Changing a minibinder against a bacterial Rieske domain-containing protein

Target, the Rieske domain-containing protein: MKLHILFVISLFLMSGSCGKQNTHPVPYVPFNQSIDLNLPSYYALSGVGGFAYVIGGSRGIIVYRRSIDEFIAFDRHSPADPNAACDKPLYPDADNFLILKDSCSGATFSLYDGSPISGSQYGLMQYACNFNGNNIVTIYN

Starting binder: GIRKNLKKNLKHLKKIISKEDKKALRELEKIVEEVEKVEEEEEEKDEEVVERKLDKLFERLQKLFLRFLKAKREKKQ

Predicted structure:
Amino acid sequence: MKLHILFVISLFLMSGSCGKQNTHPVPYVPFNQSIDLNLPSYYALSGVGGFAYVIGGSRGIIVYRRSIDEFIAFDRHSPADPNAACDKPLYPDADNFLILKDSCSGATFSLYDGSPISGSQYGLMQYACNFNGNNIVTIYN
Amino acid sequence: GIRKNLKKNLKHLKKIISKEDKKALRELEKIVEEVEKVEEEEEEKDEEVVERKLDKLFERLQKLFLRFLKAKREKKQ
């Protein structure tokens, strides 16, 4: 009996340590979709500095064109609002195009790389982007 | 489409860039001059040529904004 108790406690300690390192406040929601930049919903992504919304993820996805060859995408679920209590997901600031705002907490994030600027200990939940060099961007996690 | 966002961000950067950061202010002035040239070309040039010039100007504006964010973070440390 004592040997089984020691074994169970040892397993519990190992599992506990691993679990703490993987918790992000934004839930993981599987996503794998391609978008066509020739569609009207995505015309803003034709130029560098443009963004568009894609339905998916926890609270929607924002896609941003960082350069002619490069896109970046984030979940619009604010890490400062893990329970999605705010009625608005993250949106770009009208005056600071590289800032995403949480309108309820006032937290701000960089649209360039997803890093927190103010009001949050965590950065944005990011999706991978693959650009075919023409009109297709595949967004996935 | 992105021309209005570009001008709005130039106006904001002019307000927030430190007056003592002469390199950033000089780059900002160059970008403003280039935007004025592109505006004149927009009436005379092919739309695609103008859009490619705006793309490059937006990339330079991104670099200025990232410089500001880095400086702001270092002040908090």

All structures and outcomes below are computed predictions, and none was measured in the lab.

1. The first trial made Ile2Ala, Lys8His and Phe65Leu in the binder. Ile2 had no stable contact, Lys8 grazed target Ala94 and Asp95, and Phe65 lay against target Asn96, Leu98 and Ile99. The variant was predicted to perform like the starting design, which remained the running best. The binder shifted and Leu65 met target Phe97 and Leu98, apparently trading one hydrophobic fit for another.

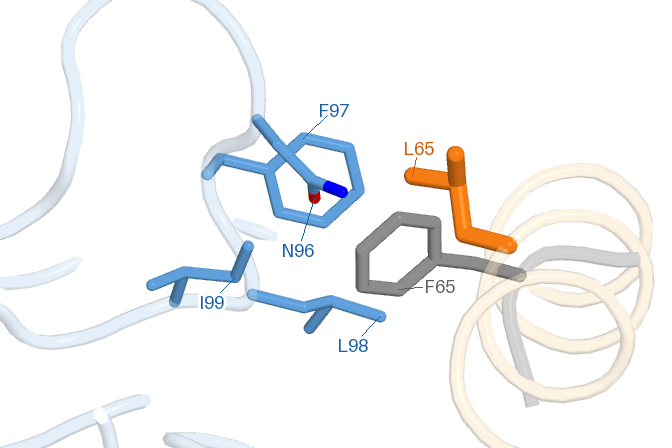
Phe65Leu near target Asn96, Phe97, Leu98 and Ile99, with the old side chain gray, the new one orange and the target blue. The close-ups each come from a single predicted structure, whose polar contacts are dashed; some don't hold up in repeat predictions, and the text doesn't count them.

2. Next came Glu59Asp, Phe65Tyr and Leu66Ile, all in helix 3. Glu59 had touched target Ser67, Phe65 the patch around target Leu98, and Leu66 target Leu98 and Tyr112. The predicted verdict was an improved binder, and this became the running best. In a shifted pose, Asp59 hydrogen-bonded to target Tyr112, Tyr65 kept Leu98, and Ile66 met Leu98 and Ser110. Binder Ile2 and Asn5 also reached target Val48, so the gain may have come from the overall reseating.

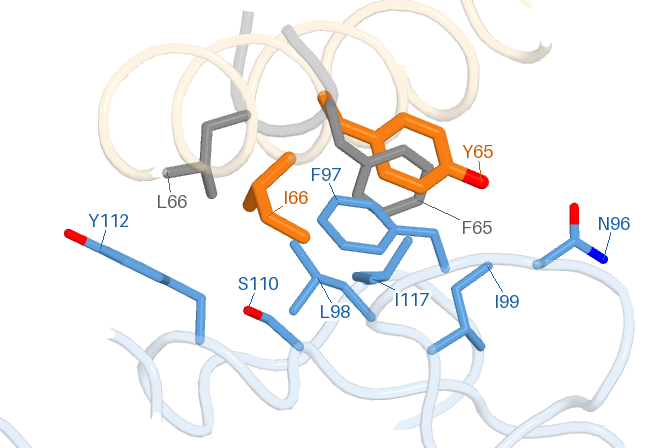
Phe65Tyr and Leu66Ile with target Leu98, Ile99, Ser110 and Tyr112.

3. Ile2Pro, Phe58Leu and Leu69Met replaced residues resting on target Val48, on Val48 and Gly49, and on Ile99 and Ile117, respectively. With these changes, affinity was expected to fall. Pro2 still touched Val48, but Leu58 lost Gly49 and Met69 only brushed its partners. Looser hydrophobic packing was the likely cost.

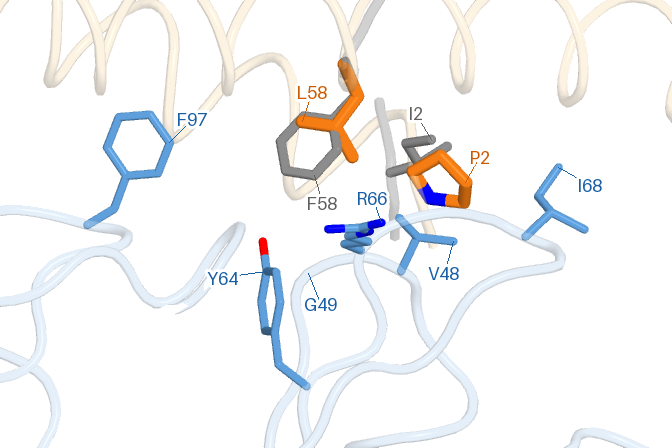
Phe58Leu and Ile2Pro with target Val48, Gly49 and Phe97.

4. Asn9Leu and His12Met in helix 1 were combined with Lys63Arg. Asn9 had touched target Phe97, His12 had skimmed target Asp95 and Asn96, and Lys63 lay on target Tyr112. The predicted binding verdict was an improvement, and all three were carried forward in the running best. Leu9 stayed on Phe97, Met12 spread across Asn96, Phe97 and Leu98, and Arg63 kept Tyr112. Nonpolar side chains probably covered this greasy loop better than polar ones had.

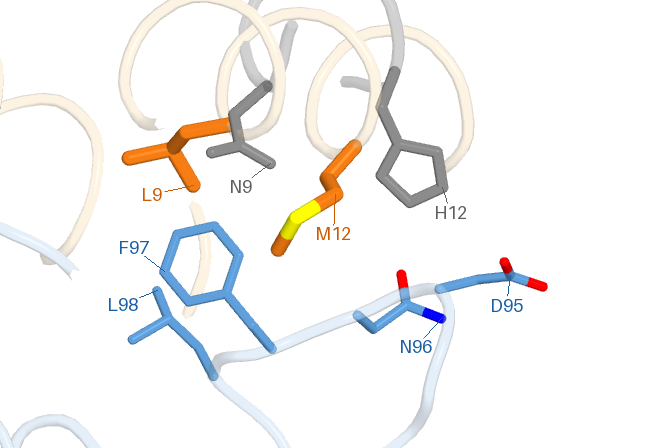
His12Met and Asn9Leu beside target Asp95, Asn96, Phe97 and Leu98.

5. This trial made Asp59Lys, Tyr65Asn and Ile66Leu. Asp59 had bonded to target Tyr112, Tyr65 had bonded to target Asn96 while covering Leu98 and Ile99, and Ile66 had touched target Ser110. Basically, the changes pushed predicted binding downward. Lys59 left Tyr112 for Ser67, while Leu66 picked up Tyr112. Asn65 kept the hydrogen bond but lost Ile99, suggesting that the ring's nonpolar bulk had been useful.

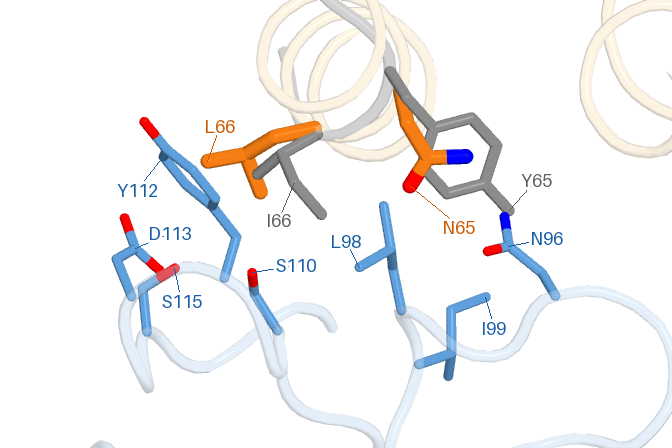
Tyr65Asn and Ile66Leu with target Asn96, Leu98, Ile99, Ser110 and Tyr112.

6. Asp55Asn, Ile66Ala and Leu69Asn followed. Asp55 had touched target Ser67 and bonded to the Ile68 backbone, Ile66 sat by target Ser110, and Leu69 covered target Ile99 and Ile117. The variant was predicted to fall far short of the running best. Asn55 lost the backbone bond, Ala66 touched Tyr112 instead, and Asn69 held nothing steadily. Binder Arg52 also lost its salt bridge to target Asp69, so both ends of the helix's grip seemed weakened.

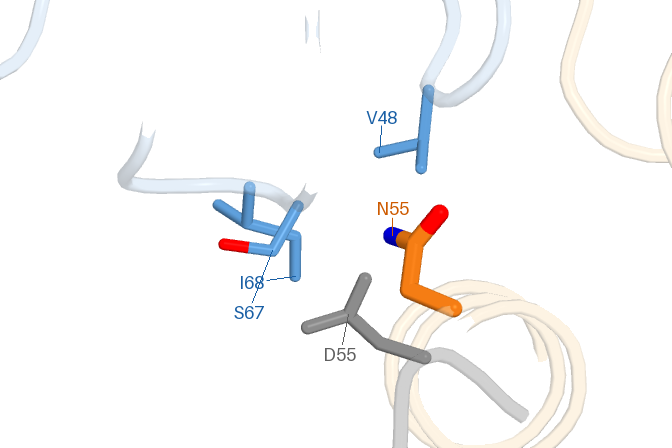
Asp55Asn with target Val48, Ser67 and Ile68.

7. Ile2Met, Leu9Arg and Glu51Phe changed residues that lay on target Val48, lay on Phe97 and grazed Ile68, respectively. The computed verdict was an impaired binder. Met2 kept Val48, Phe51 settled on Ile68, and Arg9 bonded to the target Gly49 backbone while still touching Phe97. However, binder Lys8 lost Phe97 and Met12 lost Asn96, so accommodating a charge may have disturbed helix 1.

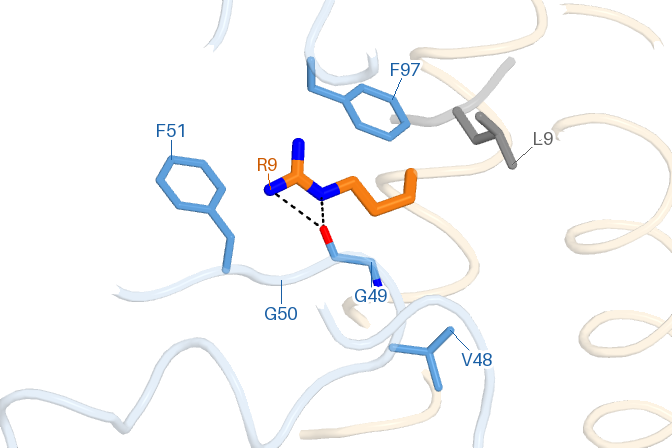
Leu9Arg near target Gly49 and Phe97, with the old binder laid onto the new pose.

8. Ile2Tyr and Lys8His, at contacts with target Val48 and Phe97, were paired with Gln62Leu. Gln62 had hydrogen-bonded to target Tyr64 and the Arg66 backbone while nestling against Leu98 and Tyr112. With this set, affinity was expected to drop sharply. No reliable pose emerged. Leucine cannot make the amide's hydrogen bonds, which was a plausible cause, though not an isolated one.

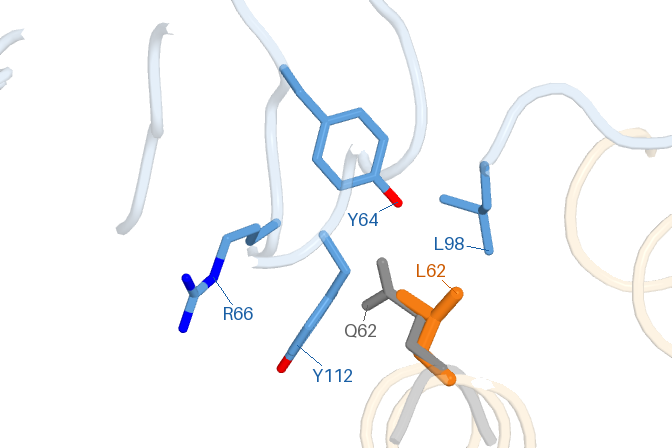
Gln62Leu with target Tyr64, Arg66, Leu98 and Tyr112.

9. Ile66Tyr, Leu69His and Arg73Pro altered the end of helix 3. Ile66 had touched target Ser110, Leu69 target Ile99 and Ile117, and Arg73 had only skimmed target Ile117 and Ser118. Binding, as modelled, was much worse. The binder moved, Tyr66 met Leu98 and Tyr112, His69 abandoned both isoleucines, and Pro73 made no stable contact. Lost packing probably hurt, and proline may have strained the helix.

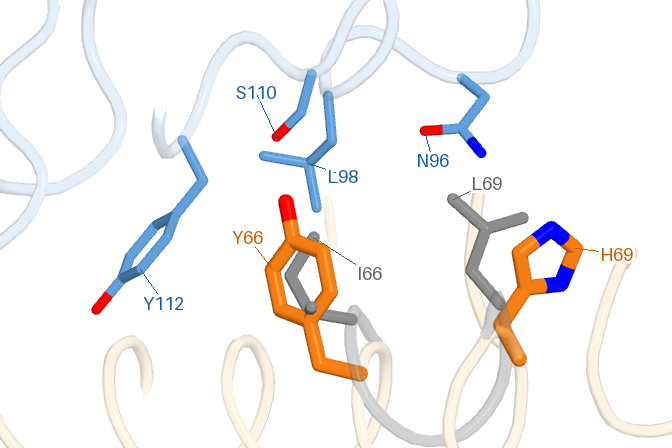
Ile66Tyr and Leu69His near target Asn96, Leu98, Ser110 and Tyr112, with the old binder laid onto the new pose.

10. Then came Arg52Tyr, Asp59Ile and Arg73Ser. Arg52 had touched target Ile68 and paired with Asp69, Asp59 had bonded to target Tyr112, and Arg73 had grazed target Ile117. In short, predicted binding went nowhere, and the running best stood. Tyr52 kept Ile68, Ile59 moved to Ser67, and Ser73 bonded to the Ile117 backbone. Neither the salt bridge nor the Tyr112 bond looked essential, though the new bond may have compensated.

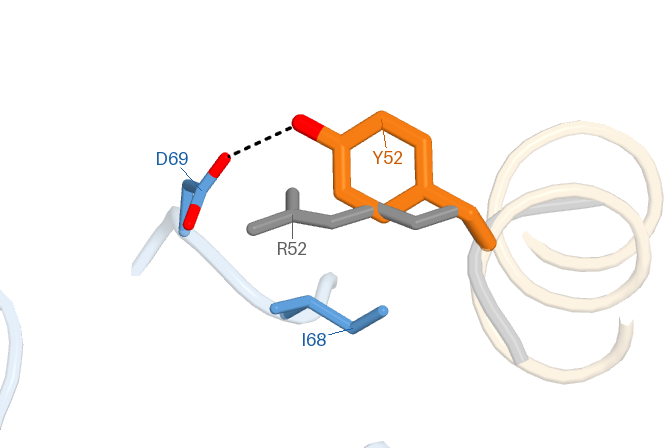
Arg52Tyr with target Ile68 and Asp69.

11. Asp55Glu, Gln62Met and Arg73Glu changed the residue bonded to the target Ile68 backbone, the one bonded to Tyr64 and Arg66, and the one skimming Ile117. The variant was predicted to underperform the running best by a wide margin. It could not be placed with confidence. Methionine lacks glutamine's hydrogen-bonding amide, and the longer Glu55 may also have fitted poorly.

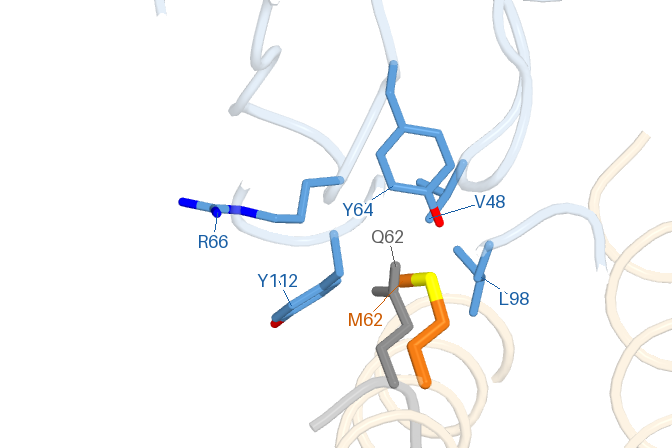
Gln62Met with target Val48, Tyr64, Arg66, Leu98 and Tyr112.

12. Ile2Trp, Asn5Ile and Leu9Glu all lay in helix 1. Ile2 had touched target Val48, Asn5 had bonded to its backbone and touched Gly49, and Leu9 had covered target Phe97. The predicted verdict was a badly impaired binder. Trp2 kept Val48, but Ile5 lost the bond and barely reached the target. Glu9 put a carboxylate against Phe97, probably a poor match for an aromatic face.

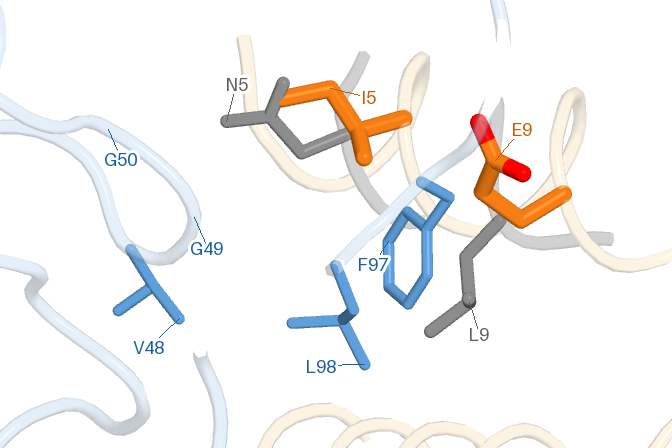
Asn5Ile and Leu9Glu with target Val48, Gly49 and Phe97.

13. This trial combined Asn5Gln, Phe58Arg and Gln62Met. Asn5 had bonded to target Val48, Phe58 had spanned target Val48, Gly49 and Phe97, and Gln62 had bonded to target Tyr64 and Arg66. Carrying these, the binder was expected to lose much of its affinity. Gln5 kept its bond and Arg58 found the Arg66 backbone, but the ring's packing was gone. Met62 touched Leu98 and Tyr112 without hydrogen bonding. Both central losses probably counted.

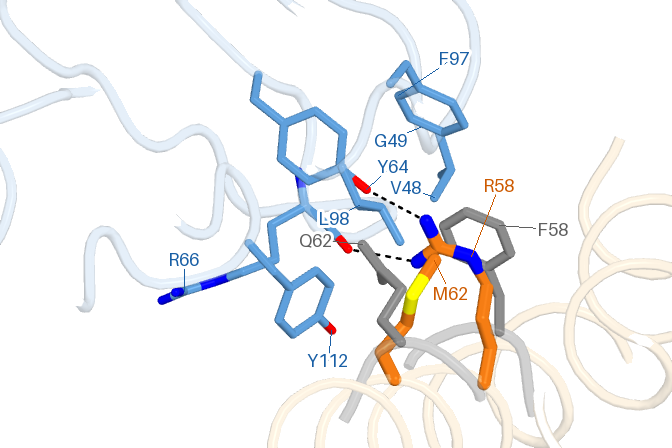
Phe58Arg and Gln62Met with target Val48, Gly49, Tyr64, Arg66, Phe97 and Tyr112.

14. Gly1Tyr, Lys8Ala and Asp59Tyr replaced residues that brushed target Gly47 and Val48, touched Phe97, and bonded to Tyr112, respectively. The computed binding verdict was worse. Yet Tyr1 met target Ser46 and Gly47, Ala8 kept Phe97, and Tyr59 bonded to target Glu70 and Tyr112. The contacts did not explain the decline.

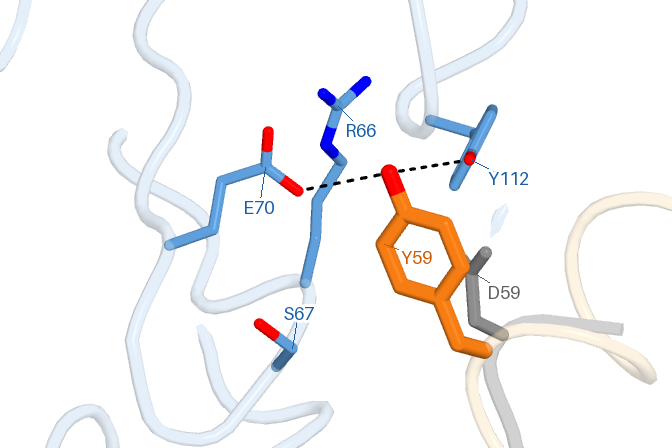
Asp59Tyr with target Arg66, Ser67, Glu70 and Tyr112.

15. Leu9Ile, Asp55Ser and Arg73Lys came next. Leu9 had covered target Phe97, Asp55 had bonded to the target Ile68 backbone, and Arg73 had grazed target Ile117. Basically, predicted binding stayed level, so these were not kept. Ile9 stayed on Phe97, Ser55 preserved the backbone bond, and Lys73 rested on Ile117. Each apparently did its predecessor's job.

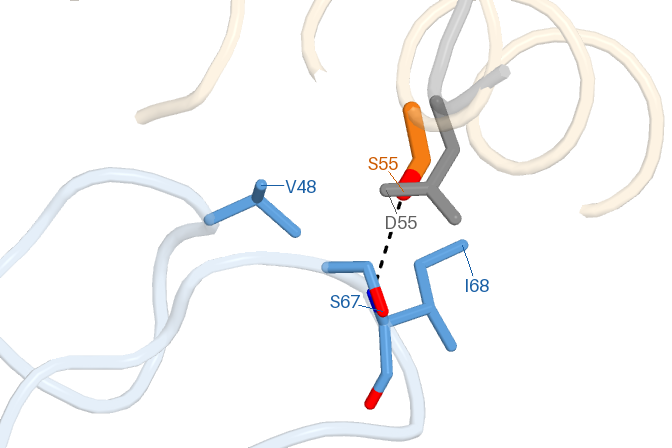
Asp55Ser with target Val48, Ser67 and Ile68.

16. Asn5Gln, Asp59Ser and Gln62Trp changed the hydrogen-bond partners of target Val48, of Tyr112, and of Tyr64 and Arg66, respectively. The variant was predicted to trail the running best badly. All those bonds vanished as the pose shifted, and Trp62 lay across target Leu98, Ile99, Ser110 and Tyr112. The large ring probably could not fit where glutamine had.

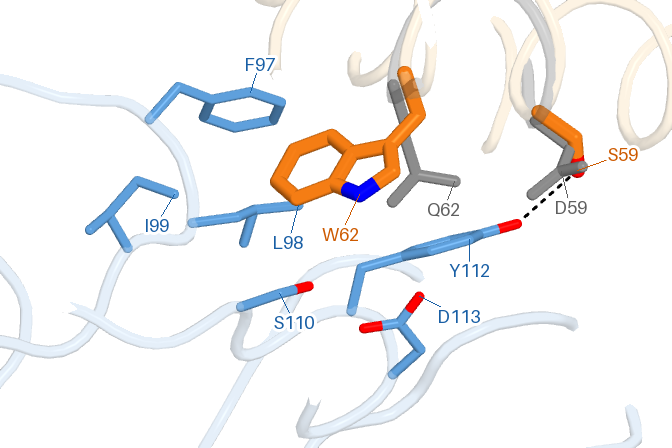
Gln62Trp and Asp59Ser near target Leu98, Ile99, Ser110 and Tyr112, with the old binder laid onto the new pose.

17. Gln62Leu was tried with Arg63Lys and Ile66Lys. Gln62 had bonded to target Tyr64 and Arg66, Arg63 had touched target Tyr112, and Ile66 target Ser110. The modelled verdict was a severely impaired binder, with no trustworthy pose. Lys63 had been tolerated in earlier designs, so suspicion fell on the missing amide and on the new charge near target Leu98.

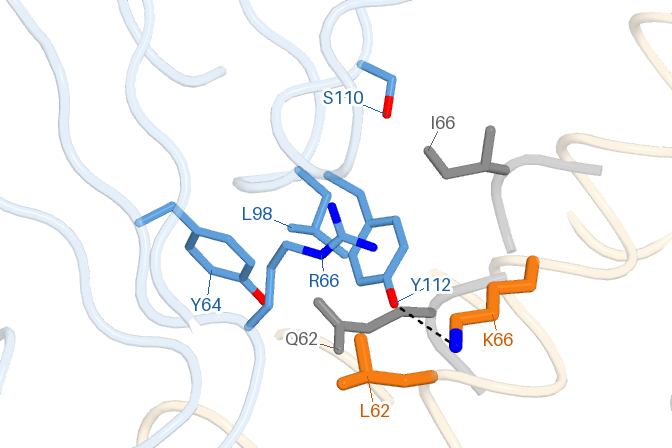
Gln62Leu and Ile66Lys with target Tyr64, Arg66, Leu98, Ser110 and Tyr112.

18. Glu51Trp, Lys70Arg and Arg73Met changed residues that grazed target Ile68, bonded to Ser115, and skimmed Ile117 and Ser118, respectively. With these, affinity was expected to hold steady, and the running best stayed. Trp51 lay on Ile68, Arg70 kept the Ser115 bond, and Met73 just reached Ile117. These edge positions seemed to offer little to gain.

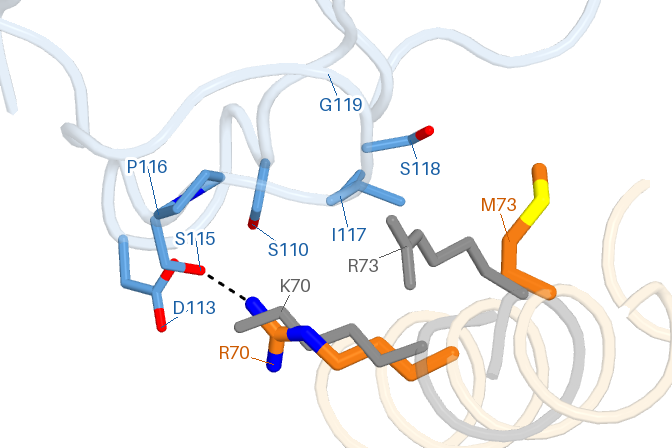
Lys70Arg and Arg73Met with target Ser115, Ile117 and Ser118.

The best design overall came from trial 4 and carried Asn9Leu, His12Met, Glu59Asp, Lys63Arg, Phe65Tyr and Leu66Ile. It was predicted to bind far better than the start, with a confidently modelled interface.

Final binder: GIRKNLKKLLKMLKKIISKEDKKALRELEKIVEEVEKVEEEEEEKDEEVVERKLDKLFDRLQRLYIRFLKAKREKKQ

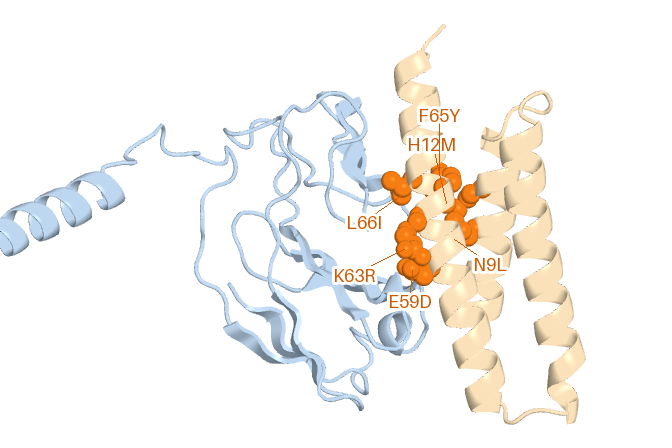
The final complex, with the target pale blue, the binder pale orange and the side chains that differ from the start as orange spheres.

Since changes always came in groups, the lessons for single positions are inferences. The predictions favored Gln62 at the binder's center, bonding to target Tyr64 and the Arg66 backbone. Every variant with leucine, methionine or tryptophan there fared far worse. Around it they favored hydrophobic cover: Phe58 over target Val48, Gly49 and Phe97, leucine or isoleucine at 9 and Met12 on the Phe97 loop, Tyr65 over Leu98 and Ile99, and Leu69 on Ile99 and Ile117.

They also favored short polar residues that reach the target's backbone, namely Asn5 at Val48 and aspartate or serine at 55 for Ile68. Binder positions 51, 52, 70 and 73 looked more forgiving, and 59 accepted isoleucine as well as aspartate. The changes to avoid were charges at 9 or 58, polar residues at 69, and any trade of Gln62's hydrogen bonds for extra bulk or grease.